# Side-chain replacements in a minibinder against a type I restriction enzyme endonuclease domain-containing protein

The starting design was an 81-residue minibinder that laid two helices against a bacterial type I restriction enzyme endonuclease domain-containing protein. Every structure and binding outcome described here was computed rather than measured.

Target sequence: MLRRDRRYRFALPPVFACNNVRYRQEQILKEKAFYDILVRVRDNHSFPYAEEKCITLAKEIAKLVNDKAQYADWSTRDDIKSQLNMDLTVLLYRNGYPPEWDEEVFEKVMEQAENFKKNENE

Starting design: SEEEKEEIDIISILYLLGLRELAKKLKLSKEEKKEAYRAARKAQEAMQKKGDPEKAIRLLEEVKPYIEKWEKRYLEMLRNQ

Modelled complex:
């Protein structure tokens, strides 16, 4: 299913038939992808981390990635990638995510963010 | 106080980041990594329990010696290069 197939959003009230609805749906997809990363890392390493925290943290990760990924060449710039690594690490620590897996989360978040940026350019 | 909570947050984050960097730079043994993760979780717990500043500060005081120990070892490693 294509991301831009708007026919599948018809459950939304008619007052939301505008670019804000499409933007919100794209944001939800980004949040879901980061949520899936957090849950998969949690389940693969068998540690407790509450479902509601995964949701909240995923939203914060999406905000962080959007802020850093606004530059066209961000994925090849070591300074931006280092800043994202630091900011993501701090975000995970502040939200109680186990420090053992911060690098694995970062690697997966970067891969996903690159996929989002590639798809925006298409 | 909110200022105490903010200070505990900052110190906890600095300790967590410091442990992360030292573990990378020193190539700690398996047992030392377990020790570093225990210290890191104490710093994280202090941040989560900043509503009780005395308890949070005690947790951070337990972490500090690990950071000092590994920082000293890292400085010695650099001197011997």
């Amino acid at each position: 299913m294509l991301r831009r197939d708007r026919r599948y959003r018809f459950a939304l009230p008619p007052v939301f038939a505008c670019n804000n609805v499409r933007y919100r749906q794209e944001q939800i997809l980004k949040e879901k992808a980061f949520y899936d990363i957090l849950v998969r890392v949690r389940d693969n390493h068998s540690f407790p981390y509450a479902e509601e925290k995964c949701i909240t943290l995923a939203k914060e990760i999406a905000k962080l990635v959007n802020d850093k990924a606004q530059y066209a060449d961000w994925s090849t710039r070591d300074d931006i990638k280092s800043q994202l690594n630091m900011d993501l690490t701090v975000l995970l620590y502040r939200n109680g995510y186990p420090p053992e897996w911060d690098e694995e989360v970062f690697e997966k978040v970067m891969e996903q963010a690159e996929n989002f940026k590639k798809n925006e350019n298409e | 106080s909110e200022e105490e909570k903010e200070e505990i947050d900052i110190i906890s984050i600095l300790y967590l980041l410091g442990l992360r960097e030292l573990a990378k730079k020193l190539k700690l043994s398996k047992e030392e990594k377990k020790e570093a993760y225990r210290a890191a979780r104490k710093a994280q717990e202090a941040m989560q329990k900043k509503g009780d500043p005395e308890k949070a500060i005690r947790l951070l005081e337990e972490v500090k010696p690990y950071i000092e120990k590994w920082e000293k070892r890292y400085l010695e490693m650099l001197r011997n290069q």

On binder helix 1, Ile13, Leu16 and Leu17 covered a helical target surface formed by Met86, Val90, Tyr93 and Arg94. Flanking them, binder Asp9, Arg20 and Lys24 formed salt bridges with target Arg94, Asp102 and Glu103, respectively. On helix 2, Tyr37, Ala40, Arg41 and Gln44 followed the target loop from Gly96 to Glu100, while Met47 met target Arg94. Each step altered the best binder so far, called the parent.

Step 1. With p.Ile13Phe, computed binding went down sharply. Ile13 had rested against target Val90 and Arg94, and the variant could not be placed reliably. The rigid aromatic ring may have fitted poorly where a branched aliphatic chain had sat.

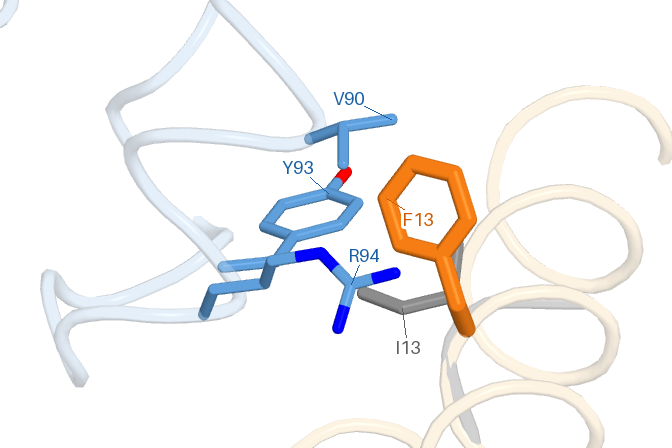
Replacement p.Ile13Phe overlaid on the parent pose near target Val90, Tyr93 and Arg94, with the old side chain gray, the new one orange and target residues blue. Throughout, dashed lines are the polar contacts of just the one model drawn; a bond that most other predictions lack is treated as absent in the text.

Step 2. The p.Arg41Tyr variant ranked far lower than the parent. Arg41 had lain against target Pro98 and paired with Glu100. Tyrosine could not supply that salt bridge, which may explain why no dependable binding mode emerged.

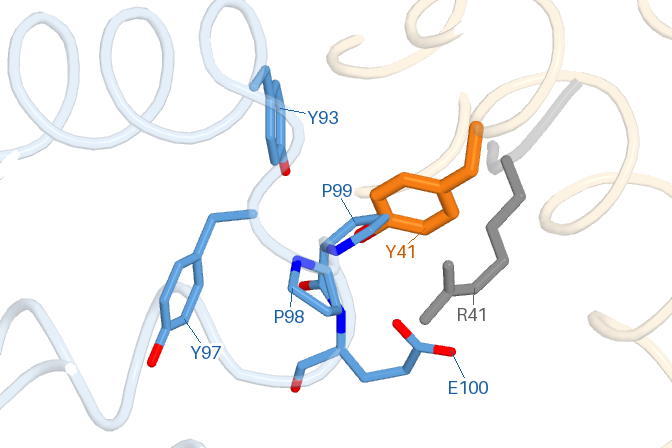
Replacement p.Arg41Tyr overlaid on the parent pose, beside target Pro98, Pro99 and Glu100.

Step 3. Together, p.Arg41Lys and p.Gln44Phe were predicted to destabilize the complex greatly, leaving its geometry uncertain. Lysine kept the charge that had faced target Glu100, but phenylalanine could not reproduce the hydrogen bonds from Gln44 to the backbone of target Tyr93 and Tyr97. The two effects were not separated here.

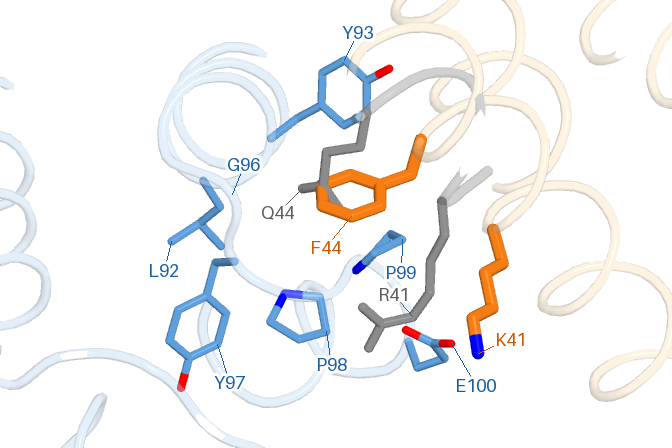
Replacements p.Arg41Lys and p.Gln44Phe with target Tyr93 and Gly96 to Glu100.

Step 4. The pair p.Leu16Arg and p.Tyr37Glu came out far behind in the prediction, without a settled placement. Leu16 had touched target Tyr93, and Tyr37 target Glu100. A charge in the nonpolar patch, repulsion between two carboxylates, or both could have been responsible.

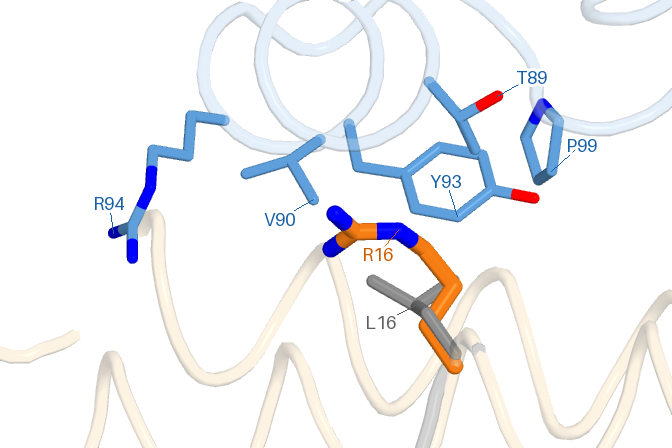
Replacement p.Leu16Arg overlaid on the parent pose, near target Thr89, Tyr93 and Pro99.

Step 5. A design carrying p.Leu17Val and p.Met47Glu was expected to be a much weaker binder. Leu17 had contacted target Met86, and Met47 had lain along target Arg94. Both replacements reduced nonpolar surface, and although glutamate could in principle pair with arginine, no credible complex resulted.

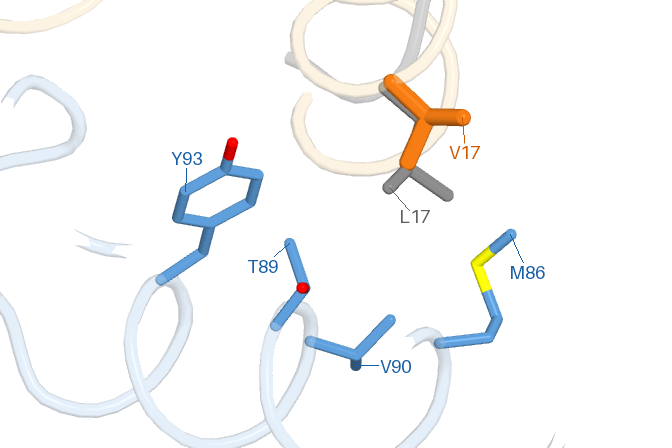
Replacement p.Leu17Val overlaid on the parent pose, near target Met86, Thr89 and Val90.

Step 6. Combining p.Gln44Phe with p.Lys49Ile sent computed binding far down and left the pose unresolved. Lys49, on helix 2, had made no lasting target contact, so losing the hydrogen bonds from Gln44 to the target backbone seemed the likelier cause.

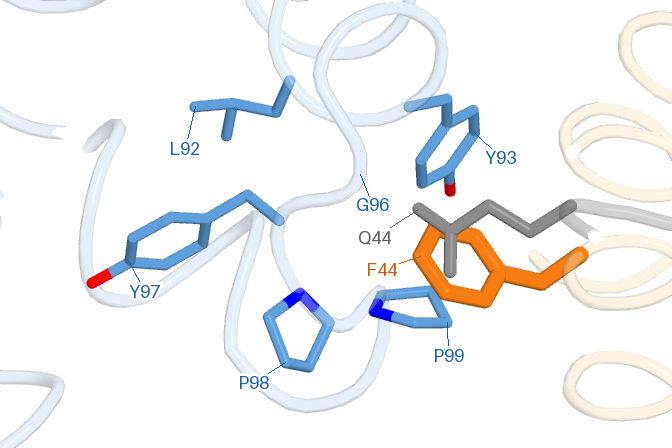
Replacement p.Gln44Phe with target Tyr93, Gly96 and Tyr97.

Step 7. With p.Ile13Ala, the design ranked far lower and had no reliable placement. Alanine removed most of the side chain that had covered target Val90 and Arg94. Taken with step 1, this suggested a need for isoleucine's intermediate size or branched shape.

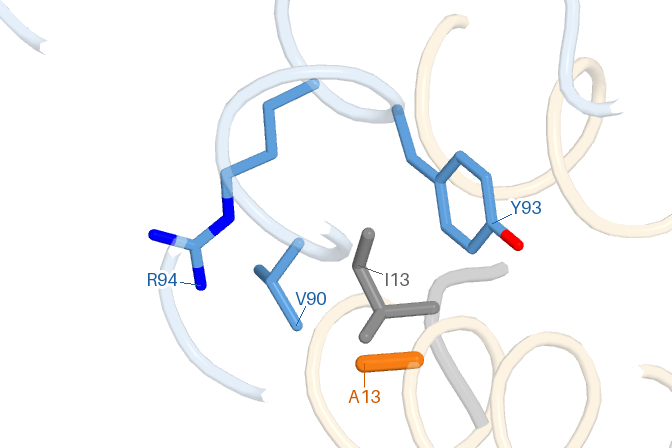
Replacement p.Ile13Ala with target Val90, Tyr93 and Arg94.

Step 8. The pair p.Lys5Glu and p.Ala40Met came out ahead in the prediction. Ala40 had touched only target Pro99, whereas Met40 also reached target Tyr93, and binder Tyr37 gained contact with the same proline. Position 5, on helix 1, had no steady target contact in either form. Fuller nonpolar packing was a plausible explanation, although neither replacement was tested alone. Both were carried forward.

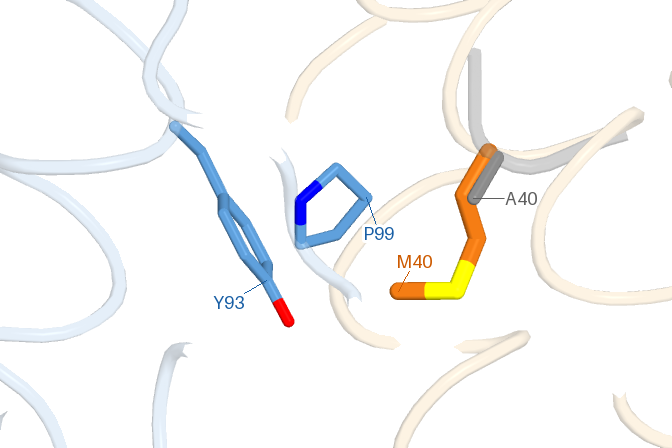
Replacement p.Ala40Met with target Tyr93 and Pro99.

Step 9. On the new parent, p.Asp9Met was predicted to destabilize the complex markedly. Methionine still lay against target Arg94 but gave up the salt bridge. Binder Leu17 also lost target Val90 and Met40 lost target Tyr93, while Lys24 gained packing against target Glu103. Depriving the arginine of its acidic partner may have been costly in this parent.

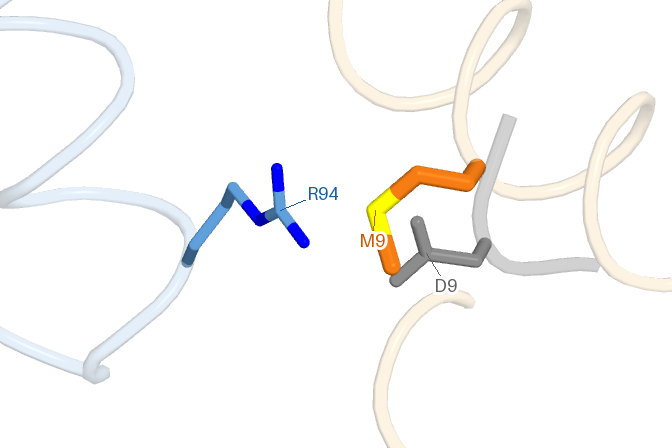
Replacement p.Asp9Met with target Arg94.

Step 10. The variant with p.Arg20Lys and p.Tyr37Ile ranked lower. Lys20 kept target Thr89 and Asp102 and added a salt bridge to Glu103, but lost arginine's hydrogen bond to target Asn85 and its contact with Tyr93. Ile37 retained target Glu100 but not Pro99. Target Tyr93 gained contacts from binder Ser12 and Met47 and lost Met40. These mixed changes did not single out a cause.

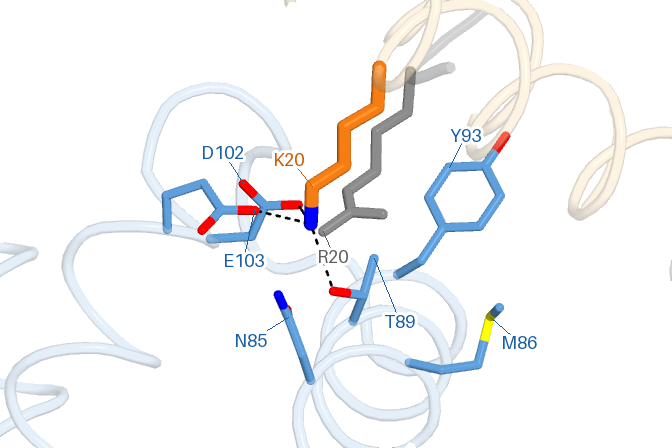
Replacement p.Arg20Lys with target Asn85, Thr89, Asp102 and Glu103.

Step 11. Computed binding went down steeply with p.Leu16Tyr and p.Arg20Met, and no trustworthy pose remained. Methionine could replace neither the salt bridge from Arg20 to target Asp102 nor its hydrogen bond to Asn85. Tyrosine may also have crowded target Tyr93, where Leu16 had fitted.

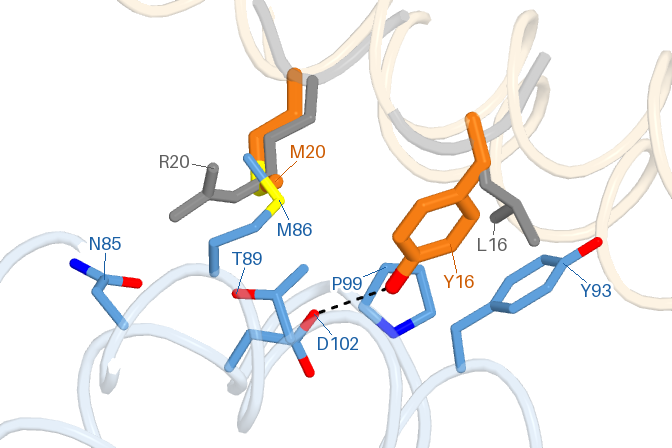
Replacements p.Leu16Tyr and p.Arg20Met with target Asn85, Tyr93 and Asp102.

Step 12. Introducing p.Leu17Glu and p.Arg20Glu gave a design expected to bind much more weakly. Leu17 had covered target Met86, Val90 and Tyr93, an unpromising setting for a carboxylate, and the charge reversal at position 20 probably repelled target Asp102. The variant's own contacts could not be established.

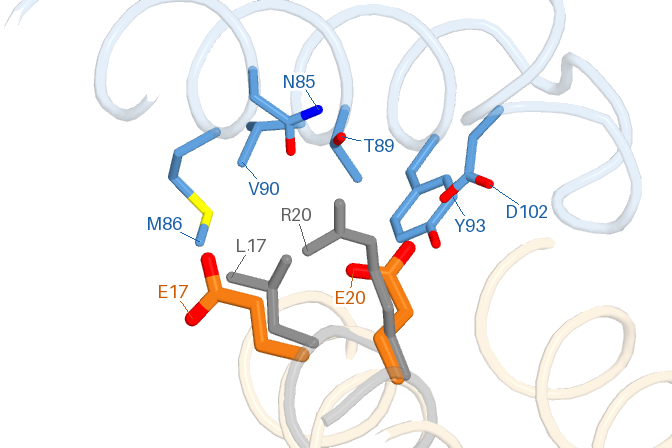
Replacements p.Leu17Glu and p.Arg20Glu overlaid on the parent pose, near target Met86, Val90 and Asp102.

Step 13. The combination of p.Leu16Asp and p.Tyr37Val fell far behind in the prediction, with its placement uncertain. Aspartate put a charge where leucine had met target Tyr93, and valine probably lacked the reach of Tyr37 across target Pro99 and Glu100.

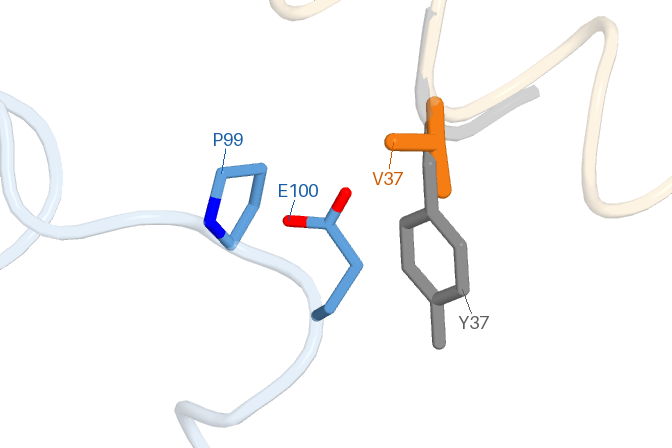
Replacement p.Tyr37Val overlaid on the parent pose, beside target Pro99 and Glu100.

Step 14. With p.Leu16Val and p.Leu17Ile, the design ranked far lower. Val16 still touched target Tyr93, but Ile17 kept only target Met86, losing Val90 and Tyr93. Binder Met47 gained contact with that tyrosine as Met40 lost it. Hydrophobicity alone was apparently insufficient, perhaps because β-branched side chains fitted this helix face less well.

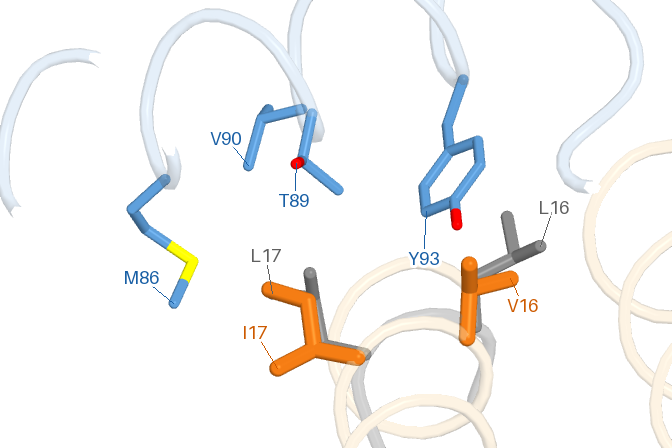
Replacements p.Leu16Val and p.Leu17Ile with target Met86, Val90 and Tyr93.

Step 15. Computed binding went up with p.Gln48Tyr. Gln48, on helix 2, had only grazed target Gly96, whereas tyrosine lay against target Tyr93 and Arg94. Binder Ser12 gained a hydrogen bond to target Tyr93 and Leu16 reached target Pro99, although Leu17 lost target Val90 and Arg41 lost target Pro99. The ring may have helped by extending the interface or by shifting its seating. This variant became the parent.

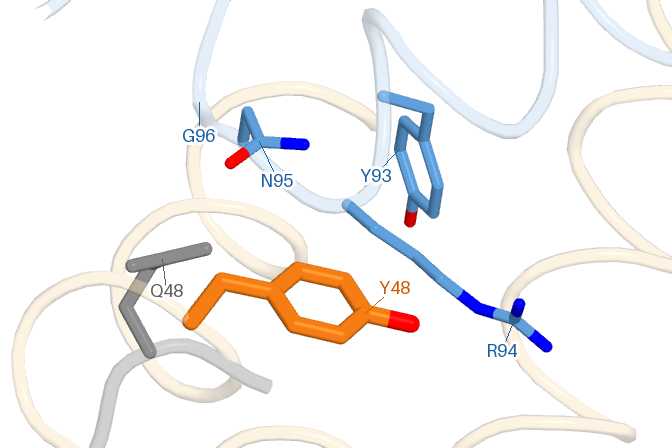
Replacement p.Gln48Tyr with target Tyr93 to Gly96.

Step 16. Together, p.Asp9Met and p.Arg20Lys were predicted to stabilize the complex, and both were kept. Met9 contacted target Tyr93 and Arg94, while binder Glu6 took over the salt bridge to that arginine. Lys20 paired with target Asp102 and Glu103, as Arg20 had in this parent, but lacked its hydrogen bonds to Asn85 and Thr89. Binder Leu16 and Leu17 gained target Thr89, whereas Lys24 lost its salt bridge, Tyr37 lost target Pro99 and Tyr48 lost target Tyr93. Both replacements had appeared in lower-ranked variants (steps 9 and 10), so context evidently mattered, possibly through the compensation by Glu6.

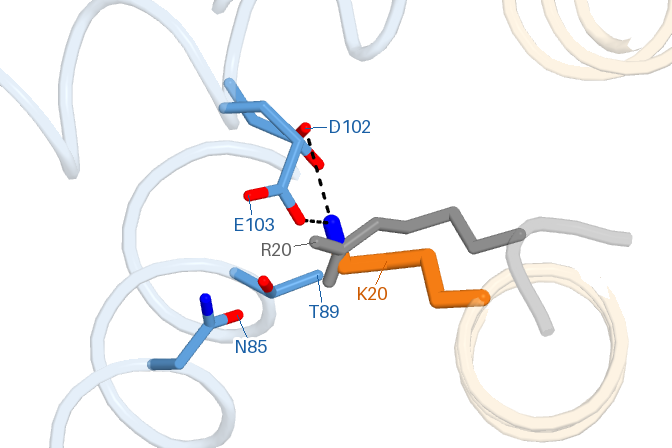
Replacement p.Arg20Lys beside target Asn85, Thr89, Asp102 and Glu103.

Step 17. A design with p.Leu17Arg and p.Tyr48Arg was expected to be a far weaker binder, and it found no convincing placement. Leu17 had rested on target Met86 and Thr89. Tyr48 had lain along target Arg94 to Gly96, hydrogen-bonding to the Arg94 backbone. Burying a charge at position 17, or adding one beside the target arginine, may have been unfavorable.

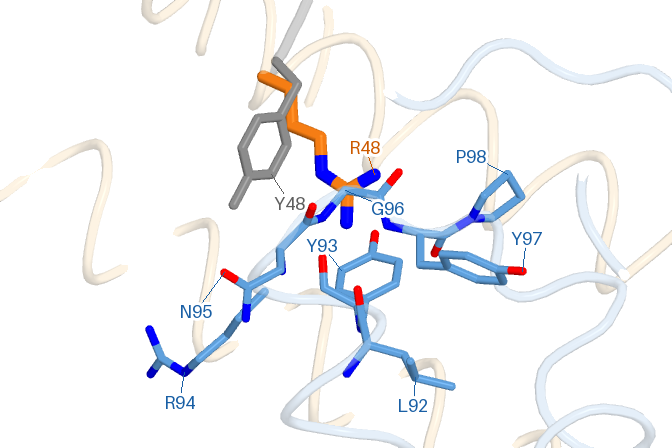
Replacement p.Tyr48Arg overlaid on the parent pose, near target Arg94, Asn95 and Gly96.

Step 18. After p.Tyr48Ser, computed binding was essentially unchanged, and the parent was retained. Serine kept none of tyrosine's contacts with target Arg94, Asn95 and Gly96. The contacts did not explain this tolerance, given the gain in step 15.

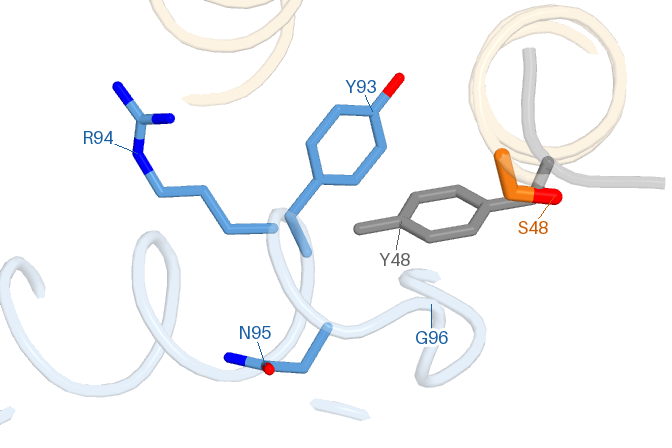
Replacement p.Tyr48Ser with target Tyr93 to Gly96.

Step 19. Alone, p.Gln44Phe ranked far lower. The ring touched target Tyr93 and Gly96 through Pro99, but glutamine's hydrogen bonds to the target backbone at Tyr93 and Tyr97 were gone. Binder Tyr48 gained a hydrogen bond to target Tyr93 as Met40 lost one, and Arg41 and Tyr48 parted from target Pro99 and Asn95, respectively. Broader packing apparently could not replace the amide's hydrogen bonds, consistent with steps 3 and 6.

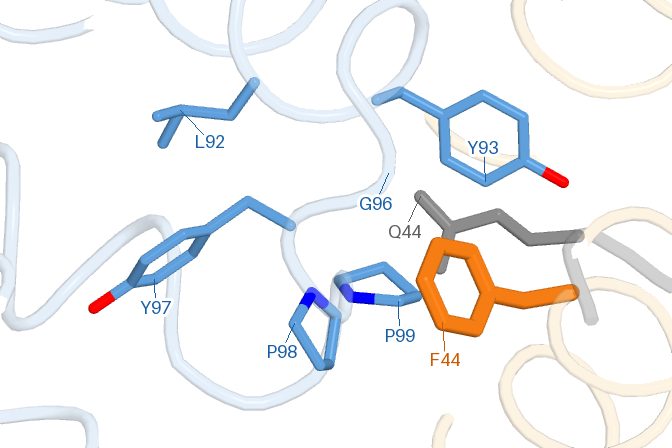
Replacement p.Gln44Phe with target Tyr93 and Gly96 to Pro99.

The best design overall came from step 16 and ranked far higher than the start, with a confidently predicted interface. It carried p.Lys5Glu, p.Asp9Met, p.Arg20Lys, p.Ala40Met and p.Gln48Tyr.

Final design: SEEEEEEIMIISILYLLGLKELAKKLKLSKEEKKEAYRAMRKAQEAMYKKGDPEKAIRLLEEVKPYIEKWEKRYLEMLRNQ

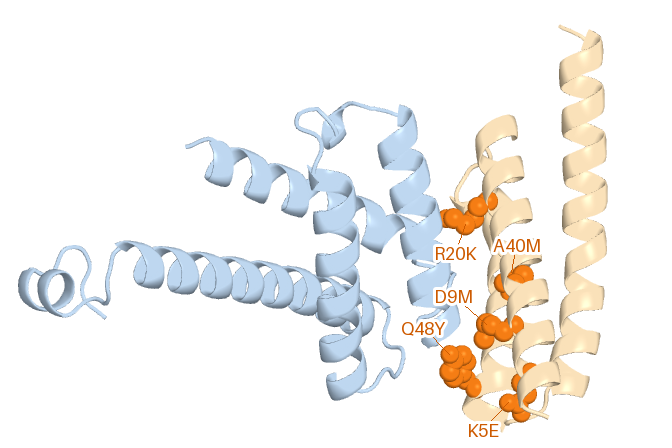
The whole final complex, with the target pale blue, the binder pale orange and side chains that differ from the start shown as orange spheres.

On helix 1, the predictions favored an aliphatic core of Ile13, Leu16 and Leu17 over target Met86, Thr89, Val90 and Tyr93, with complementary charges on either side. These were arginine or lysine at binder position 20, facing target Asp102 and Glu103, and an acid within reach of target Arg94. Methionine at position 9 came out ahead only in a design where Glu6 filled that role.

On helix 2, they favored Gln44 for hydrogen bonds to the target backbone and Arg41 for pairing with target Glu100. The leading designs also had Tyr37 against the target loop and Met40 near target Tyr93, though neither position was varied alone. Tyrosine at position 48 improved on glutamine, but serine later did about as well. The predictions disfavored aromatic replacements at positions 13, 41 and 44 and truncation of Ile13. On the evidence of paired replacements, they also disfavored charged or β-branched residues at positions 16 and 17 and loss of the positive charge at position 20.